# Fitting an antibody Fv to a DsrE family protein

The site on this DsrE family protein mixes lysines, arginine and glutamates with exposed backbone and a few hydrophobic side chains. An antibody that covers it must displace water from these groups and offer suitable partners in return. All structures and outcomes here come from a model's predictions, and none is an experimental measurement.

Target sequence: MKLGIVLNTNDAESVWNAFRLANASLKENRETTVFLLGKAVECENIQKDDFDVQKELNSFKESNGRLLACGTCLRLREQKTKVCSVSSMQELLELVKESDKLISLG

Starting Fv: VH: EVQLQQSGPELVKPGASVKMSCKASGYNFARYYMHWNKQSHGKSLEWIGYIVPIAGDIGYNHKFKGKATLTVDKSSSTAYMDVRTLTSEDSAVYYCGRGTQDAIDYWGQGTTLTVSS VL: DVLMTQTPLSLPVSLGDQASISCRSSQTLLANNGDTYLEWYLQKPGQSPKLLIYKVSNRASGVPDRFSGSGSGTDFTLKISRVEAEDLGVYYCFQDLHRQNTFGGGTKLEIK

Predicted complex (target, then binder):
Amino acid sequence: MKLGIVLNTNDAESVWNAFRLANASLKENRETTVFLLGKAVECENIQKDDFDVQKELNSFKESNGRLLACGTCLRLREQKTKVCSVSSMQELLELVKESDKLISLG
Amino acid sequence: EVQLQQSGPELVKPGASVKMSCKASGYNFARYYMHWNKQSHGKSLEWIGYIVPIAGDIGYNHKFKGKATLTVDKSSSTAYMDVRTLTSEDSAVYYCGRGTQDAIDYWGQGTTLTVSS
Amino acid sequence: DVLMTQTPLSLPVSLGDQASISCRSSQTLLANNGDTYLEWYLQKPGQSPKLLIYKVSNRASGVPDRFSGSGSGTDFTLKISRVEAEDLGVYYCFQDLHRQNTFGGGTKLEIK
Repeated sequence: MKLGIVLNTNDAESVWNAFRLANASLKENRETTVFLLGKAVECENIQKDDFDVQKELNSFKESNGRLLACGTCLRLREQKTKVCSVSSMQELLELVKESDKLISLG
Repeated sequence: EVQLQQSGPELVKPGASVKMSCKASGYNFARYYMHWNKQSHGKSLEWIGYIVPIAGDIGYNHKFKGKATLTVDKSSSTAYMDVRTLTSEDSAVYYCGRGTQDAIDYWGQGTTLTVSS
Repeated sequence: DVLMTQTPLSLPVSLGDQASISCRSSQTLLANNGDTYLEWYLQKPGQSPKLLIYKVSNRASGVPDRFSGSGSGTDFTLKISRVEAEDLGVYYCFQDLHRQNTFGGGTKLEIK
């Protein structure tokens, strides 16, 4: 089963739970892609004591999860990413077509 | 093998514009950063900006905003830089470089631009 | 903007000497992911720059182990344990964390 997660928010708890789900999926040896849209492209900068986003994000990357970020969304925010592959709407469309399950959080 | 082949030297008059190119081969052009850097004679390197071809993400050094314009042609795996309203201060060698998130790991041979009255 | 300061500007050496080059940034280069984004490049006479070191201490492919990088936060050092003729040129540090990427001013390694 291939799982796609489209993440639309920079809310720390929501982002934290998205990566917790993504990590659980990887532990079951499922191909898992997280695609960041809008404010979610900021997720690598989230610092919140109660929701250790960075721990879950690092675990996702270390477990060979695919992490994609909308390039336009990054440019509009003048943001540089060190953790995401910069991506496009065409790649999001391919993710939608190729995922067995696709969910959206945010 | 990764190769970046830049266009040849340019001699231009002040006030003109120039468009130089960087043709990439040996890797997936769309997926990597393409950086541009300037080096005036006898001076240090200056970062101009980058472009990510697949997404059109462009970051400019604010010193070069409005001066330099970065574009790509994905079908030919070629990056371009336009430099406008040339002055003698624009005389330099310009390098393209392929970037990962960790480094600029391959550099072109450089394009020499001479702006002379 | 992040200011990158290299010292010395010129470093004369004899072949076989150890060389040490300093780079200081005006802001931390430590990212939230725990990595520090400081790179070193060598530009040999008449050539394009080449990557030597990324993320402070990781040697690029093909770079000899006589090159080592160290440092943290804002203070960084490149060391060459035994200088060879092929090591001569100008060394640049580069910060790759902040969107306004910046080079240091360069250090010329040359024969006494």

Residues are numbered sequentially along each chain, without an antibody numbering scheme. Antibody residues are marked heavy-chain or light-chain. Each step applies one or more swaps to the running best, initially the starting Fv, and is compared with it.

## Heavy-chain CDR-H2 and CDR-H3

Step 1 makes the swap heavy-chain D57S in CDR-H2, and the result is expected to be a much weaker binder. The aspartate only grazes target G71, L74, R75 and V86, while serine brushes target T72. Heavy-chain A55 loses its packing on target S87, and light-chain N32 lets go of target E44 and Q54, so the cost may lie in a wider shift of fit.

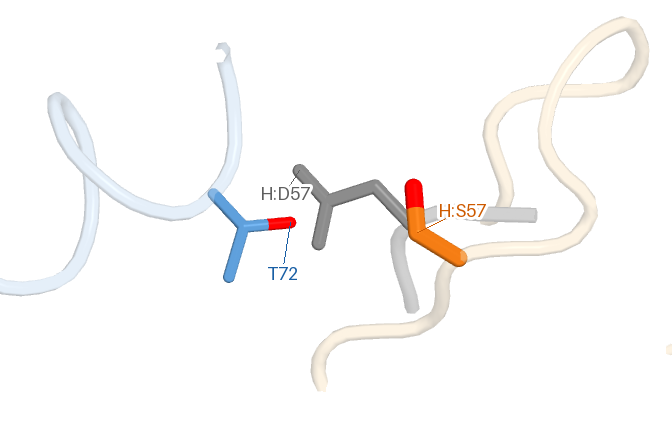
Heavy-chain D57S near target T72, with the old binder laid onto the new pose, the old side chain gray, the new one orange and the target blue. The close-ups each come from a single predicted structure, whose polar contacts are dashed; some don't hold up in repeat predictions, and the text doesn't count them.

Step 2, heavy-chain D57E, is expected to give a weaker binder. Glutamate also trades the aspartate's faint contacts for a light touch on target T72, and heavy-chain A55 again leaves target S87. Keeping the charge may explain the milder loss, but charge alone does not reproduce the fit.

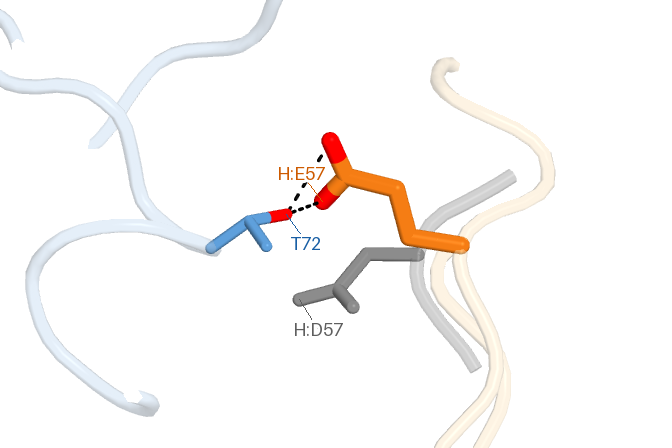
Heavy-chain D57E near target T72, with the old binder laid onto the new pose.

Heavy-chain G56D/Q101N, in step 3, is expected to make a stronger binder. In CDR-H2, where glycine hardly reaches target R75, aspartate forms a salt bridge and a backbone hydrogen bond with it. In CDR-H3, the shorter asparagine keeps glutamine's contacts with target K82 and C84 and adds a hydrogen bond to the K82 backbone. Heavy-chain D57 also settles against target G71. Either swap could supply the gain, and both pass into the running best.

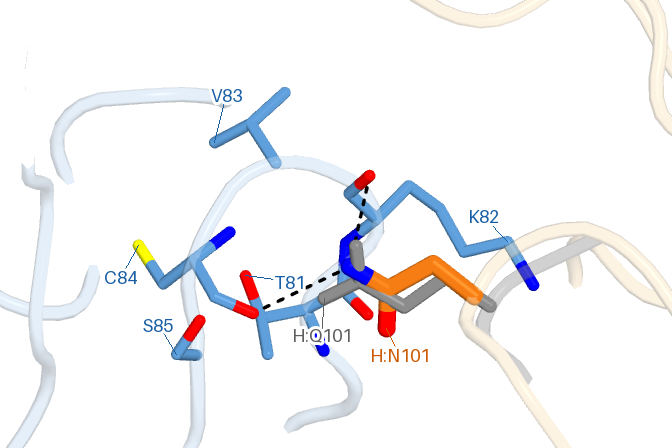
Heavy-chain Q101N beside target T81, K82, V83, C84 and S85.

## Light-chain loops and heavy-chain polar contacts

With light-chain N32H in step 4, the Fv is expected to be an about equally strong binder. This CDR-L1 asparagine hydrogen-bonds to target Q47 and the E44 backbone, and rests against Q47 and Q54. Histidine gives up the E44 bond, keeps the rest and adds packing on target N45, apparently an even trade. The running best keeps asparagine.

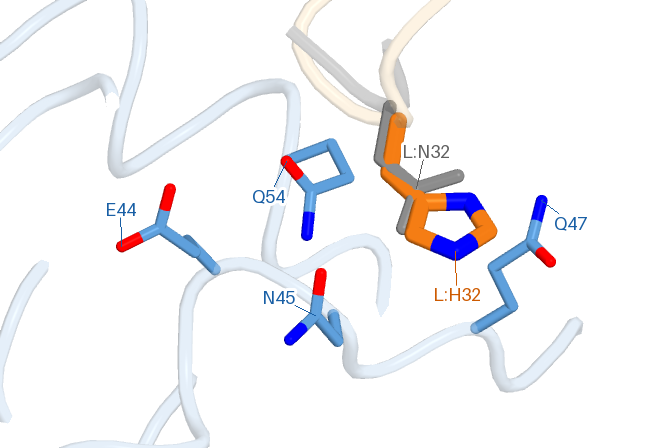
Light-chain N32H among target E44, N45, Q47 and Q54.

Step 5 introduces heavy-chain R31N/N101F, and a much weaker binder is expected. Beforehand, the CDR-H1 arginine pairs with target E91, though it lies near the like charge of target R66, and the CDR-H3 asparagine bonds to the backbone of target K82 and C84. The variant cannot be placed reliably, so its contacts are unknown. A phenyl ring cannot replace an amide's hydrogen bonds, a plausible cause that this pair does not isolate.

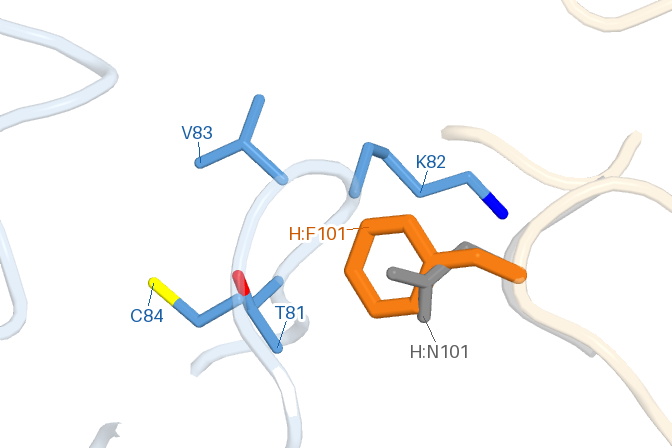
Heavy-chain N101F beside target T81, K82, V83 and C84, with the variant laid onto the earlier design's pose.

Step 6 combines heavy-chain Y50Q/light-chain R99E and is expected to yield a weaker binder. The CDR-H2 tyrosine skims target Q79, whereas glutamine finds no lasting partner. The CDR-L3 arginine lies against target E78, whereas glutamate only brushes E78 and K80, perhaps repelled by the former. Target R75 also moves its salt bridge from heavy-chain D56 to heavy-chain D57. Each swap's share of the loss is unresolved.

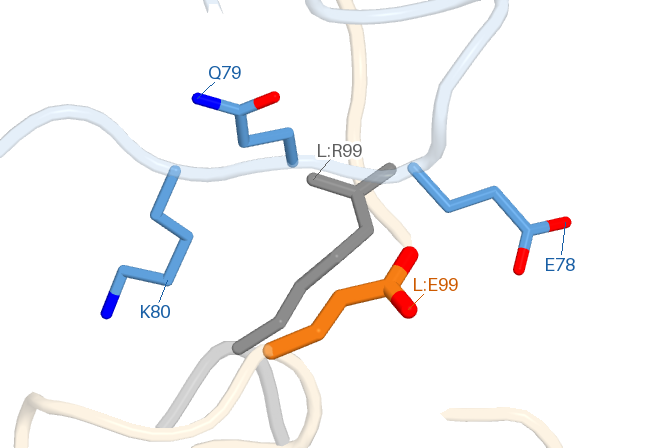
Light-chain R99E beside target E78, Q79 and K80.

In step 7, light-chain D96W/L97E is expected to produce a much weaker binder. The CDR-L3 aspartate holds target K80 and K82 through salt bridges and backbone hydrogen bonds, while the leucine scarcely meets them. No dependable pose emerges for the variant. Lost charge pairing or tryptophan's bulk may be responsible, and an acid next door does not rescue the design.

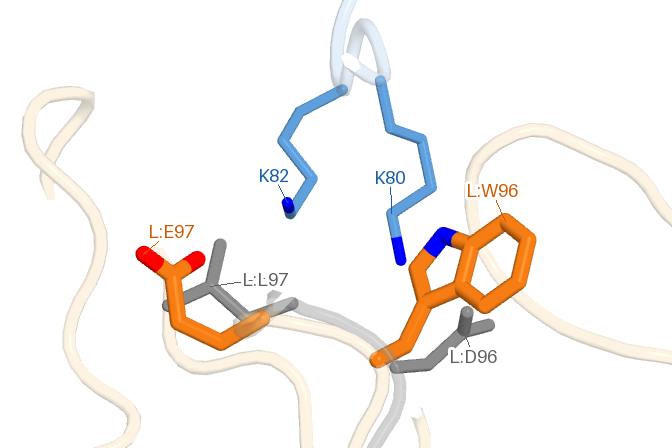
Light-chain D96W/L97E with target K80 and K82.

Heavy-chain D56Y/light-chain Y37K, step 8, is expected to be a much weaker binder. The swaps remove the acid paired with target R75 and the CDR-L1 ring lying against target K82. The new arrangement is too uncertain to read, but losing a negative charge and adding a positive one probably suits this basic patch poorly.

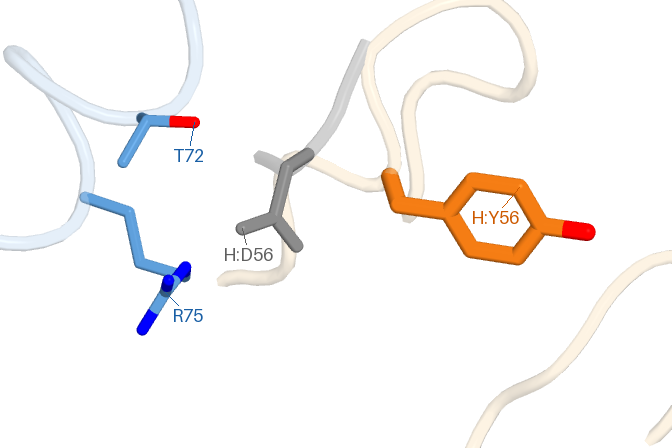
Heavy-chain D56Y near target T72 and R75, with the variant laid onto the earlier design's pose.

Step 9 makes light-chain D96Q alone, and the expectation is a much weaker binder. Glutamine keeps the backbone hydrogen bonds to target K80 and K82 and bonds to K82 through its side chain, but the salt bridges vanish. Light-chain N32 also shifts from target E44 to N45. Since a neutral polar group falls so far short, the negative charge itself appears to matter.

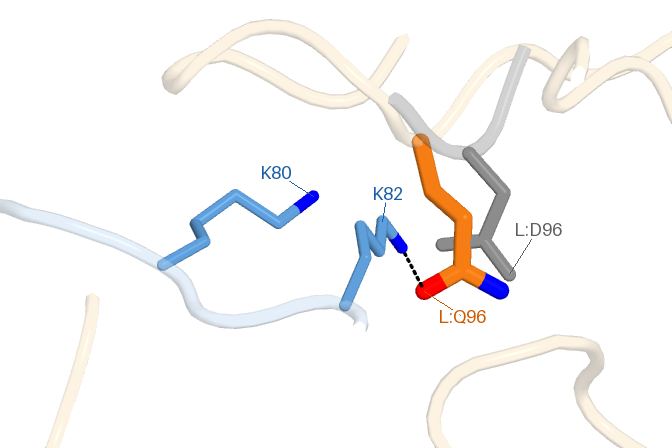
Light-chain D96Q with target K80 and K82.

After light-chain N32S in step 10, expected binding is about unchanged. Serine keeps the hydrogen bond to target Q47 and touches N45, while dropping the E44 bond and the packing on Q47 and Q54. Asparagine, histidine and serine all bond to target Q47, which may be enough here. The swap is not kept.

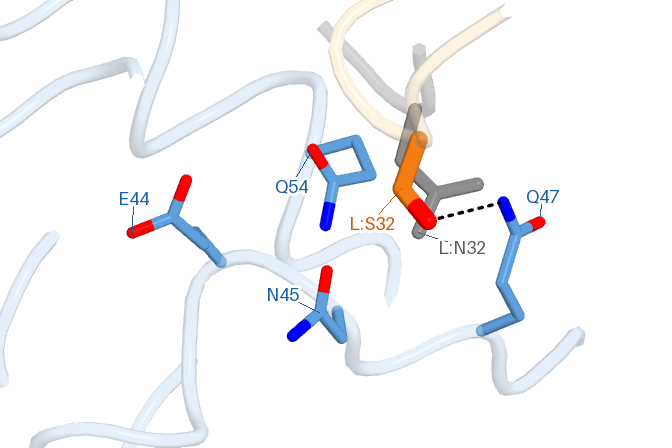
Light-chain N32S among target E44, N45, Q47 and Q54.

Step 11, light-chain N101S in CDR-L3, is expected to give a binder of similar strength. The hydroxyl takes over the amide's hydrogen bond to target K80. Light-chain N32 loses its bond to target E44, and light-chain D96 its backbone bond to target K80, at no evident cost. The running best stays as it is.

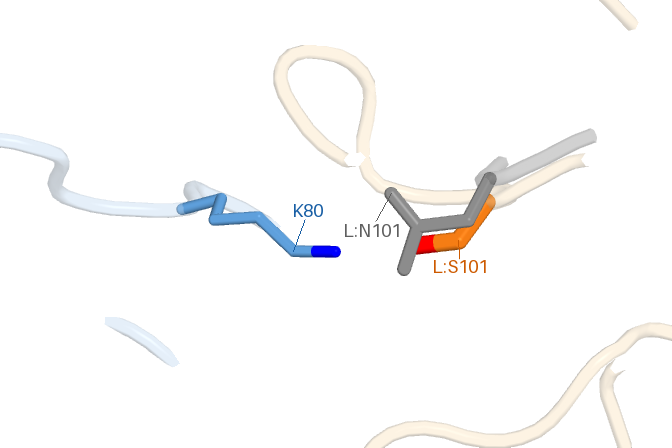
Light-chain N101S beside target K80.

## Around target R75 and the K80–K82 loop

Step 12 makes heavy-chain D57Y, which is expected to be a stronger binder. Where aspartate packs only on target G71, tyrosine spreads across G71, L74, R75 and V86 and hydrogen-bonds to the Q79 backbone. Its ring seems to cover nonpolar surface that aspartate, serine and glutamate leave open, while its hydroxyl offers a polar partner. Heavy-chain K65 gains a salt bridge with target E78, and light-chain H98 a backbone bond to target K80. This becomes the running best.

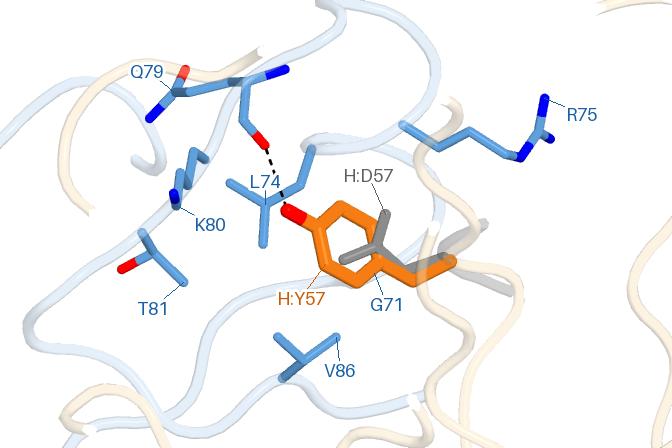
Heavy-chain D57Y among target G71, L74, R75, Q79 and V86.

Light-chain N33S, step 13, is expected to be neither a stronger nor a weaker binder. This CDR-L1 position keeps its backbone hydrogen bond to target N58 but no longer leans on target V83. That packing appears dispensable, and the swap is not carried forward.

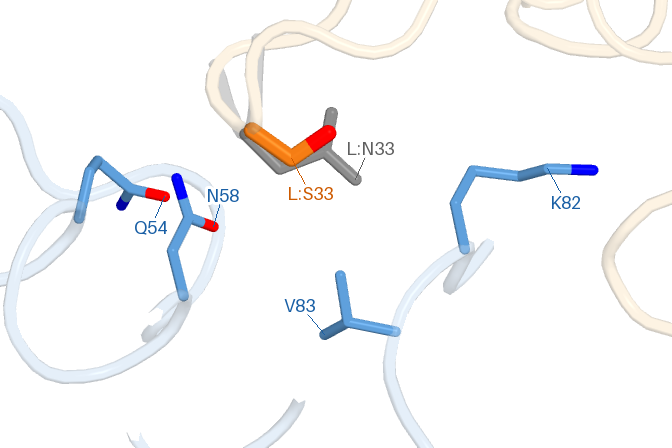
Light-chain N33S near target Q54, N58, K82 and V83.

For light-chain Y37N in step 14, a weaker binder is expected. Tyrosine and asparagine both sit against target K82, and light-chain N32 even gains a hydrogen bond to target N45, so the contacts do not explain the loss. An aromatic face may simply suit lysine's long, positively charged side chain better than a small amide does.

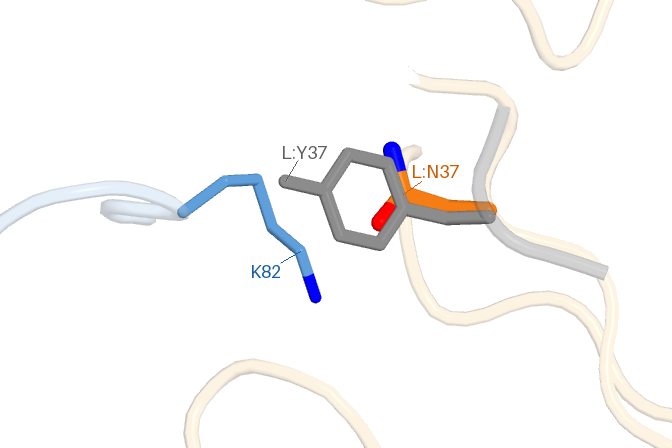
Light-chain Y37N beside target K82.

Step 15 pairs heavy-chain Y57L/light-chain L97W and is expected to give a much weaker binder. Leucine still covers target L74, R75 and V86 but misses G71 and the Q79 backbone bond. Tryptophan turns a glancing contact with target K82 into packing, and heavy-chain A55 reaches target G71. However, heavy-chain D56 loses its salt bridge, and light-chain N32 releases target E44 and Q54. The missing tyrosine, the added CDR-L3 bulk or both could unsettle the fit.

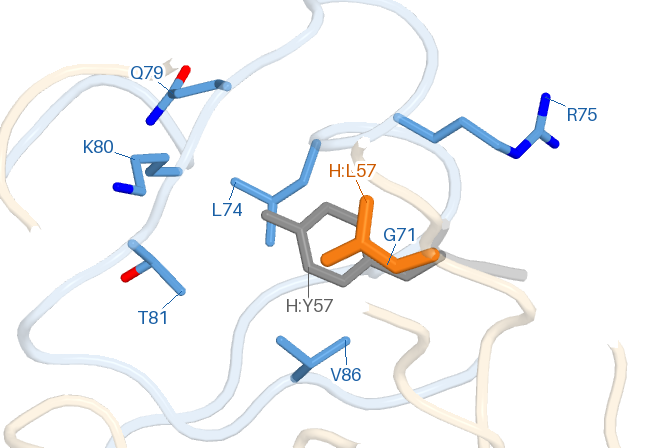
Heavy-chain Y57L among target G71, L74, R75, Q79 and V86.

Light-chain D96Y in step 16 is expected to make a much weaker binder. Of the aspartate's hold on target K80 and K82, only the backbone bond to K80 survives. Heavy-chain D56 also parts from target R75, and heavy-chain Y57 from target G71. As with glutamine and tryptophan, a neutral side chain leaves the lysines without this countercharge, the likeliest shared cause.

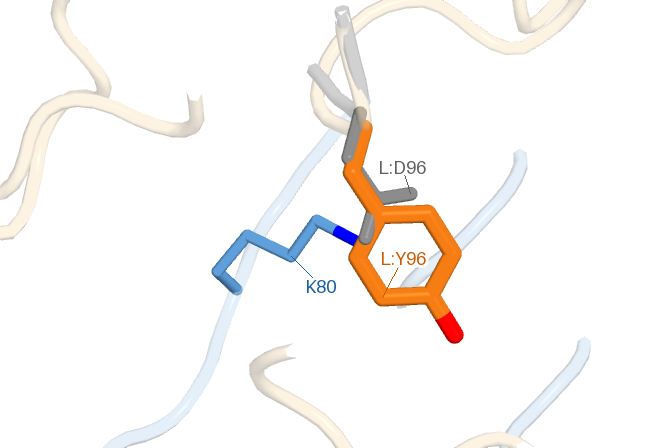
Light-chain D96Y near target K80, with the old binder laid onto the new pose.

## Heavy-chain contacts at target E91

Step 17, heavy-chain R31N/I54Y, leaves expected binding about level. The arginine's salt bridge and the CDR-H2 isoleucine's packing on target E91 disappear: asparagine has no stable partner, and tyrosine just grazes target S88. Heavy-chain K65 also loses its pairing with target E78. The swaps are not kept, but their tolerance points toward heavy-chain N101F as the trouble in step 5, although the backgrounds differ.

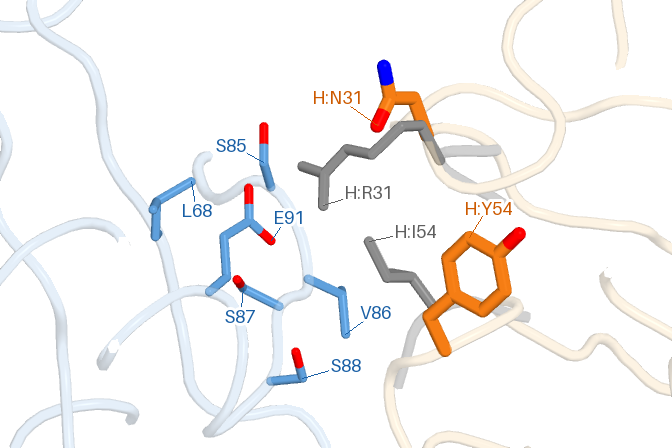
Heavy-chain R31N/I54Y near target L68, V86, S87, S88 and E91.

With heavy-chain R31H, step 18 is expected to give a comparably strong binder. Histidine replaces the salt bridge to target E91 with a hydrogen bond, again suggesting that this charge pair adds little. The running best retains arginine.

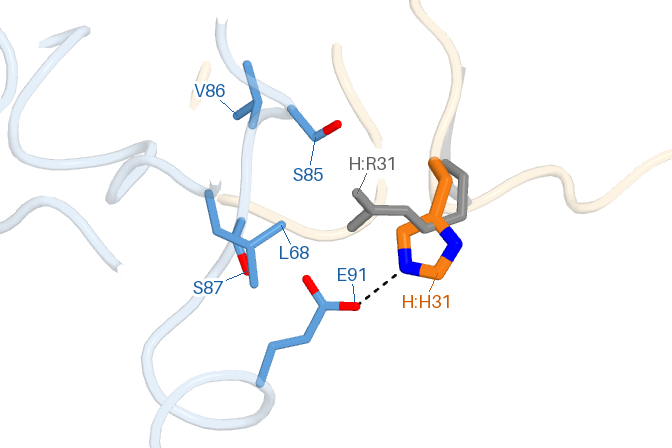
Heavy-chain R31H near target L68, S85, V86, S87 and E91.

## The whole interface

The best design overall comes from step 12 and carries heavy-chain G56D/D57Y/Q101N. It is expected to be a much stronger binder than the starting Fv, and its interface is predicted with confidence.

Final Fv: VH: EVQLQQSGPELVKPGASVKMSCKASGYNFARYYMHWNKQSHGKSLEWIGYIVPIADYIGYNHKFKGKATLTVDKSSSTAYMDVRTLTSEDSAVYYCGRGTNDAIDYWGQGTTLTVSS VL: DVLMTQTPLSLPVSLGDQASISCRSSQTLLANNGDTYLEWYLQKPGQSPKLLIYKVSNRASGVPDRFSGSGSGTDFTLKISRVEAEDLGVYYCFQDLHRQNTFGGGTKLEIK

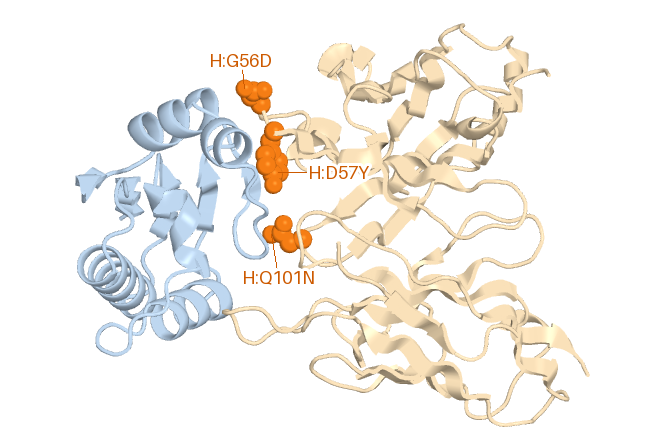
The final complex, with the target pale blue, the binder pale orange and heavy-chain G56D/D57Y/Q101N as orange spheres.

The predictions favor a binder built around the target's K80–K82 loop and the surface beside R75. At the loop, they favor aspartate at light-chain 96 to pair with the lysines, and tyrosine at light-chain 37 to lie against target K82. At heavy-chain 57 they favor tyrosine, which combines broad packing with a bond to the target backbone. Aspartate at heavy-chain 56, facing target R75, and asparagine at heavy-chain 101, facing the backbone of target K82 and C84, are supported as a pair.

Light-chain 32, 33 and 101 and heavy-chain 31 and 54 accept the alternatives tried without predicted gain. The predictions argue against neutralizing light-chain 96, putting serine or glutamate at heavy-chain 57, or removing the ring at light-chain 37. Less firmly, since the evidence comes from paired swaps, they discourage placing like charges against target E78 or K82 and putting a bulky nonpolar side chain at heavy-chain 101.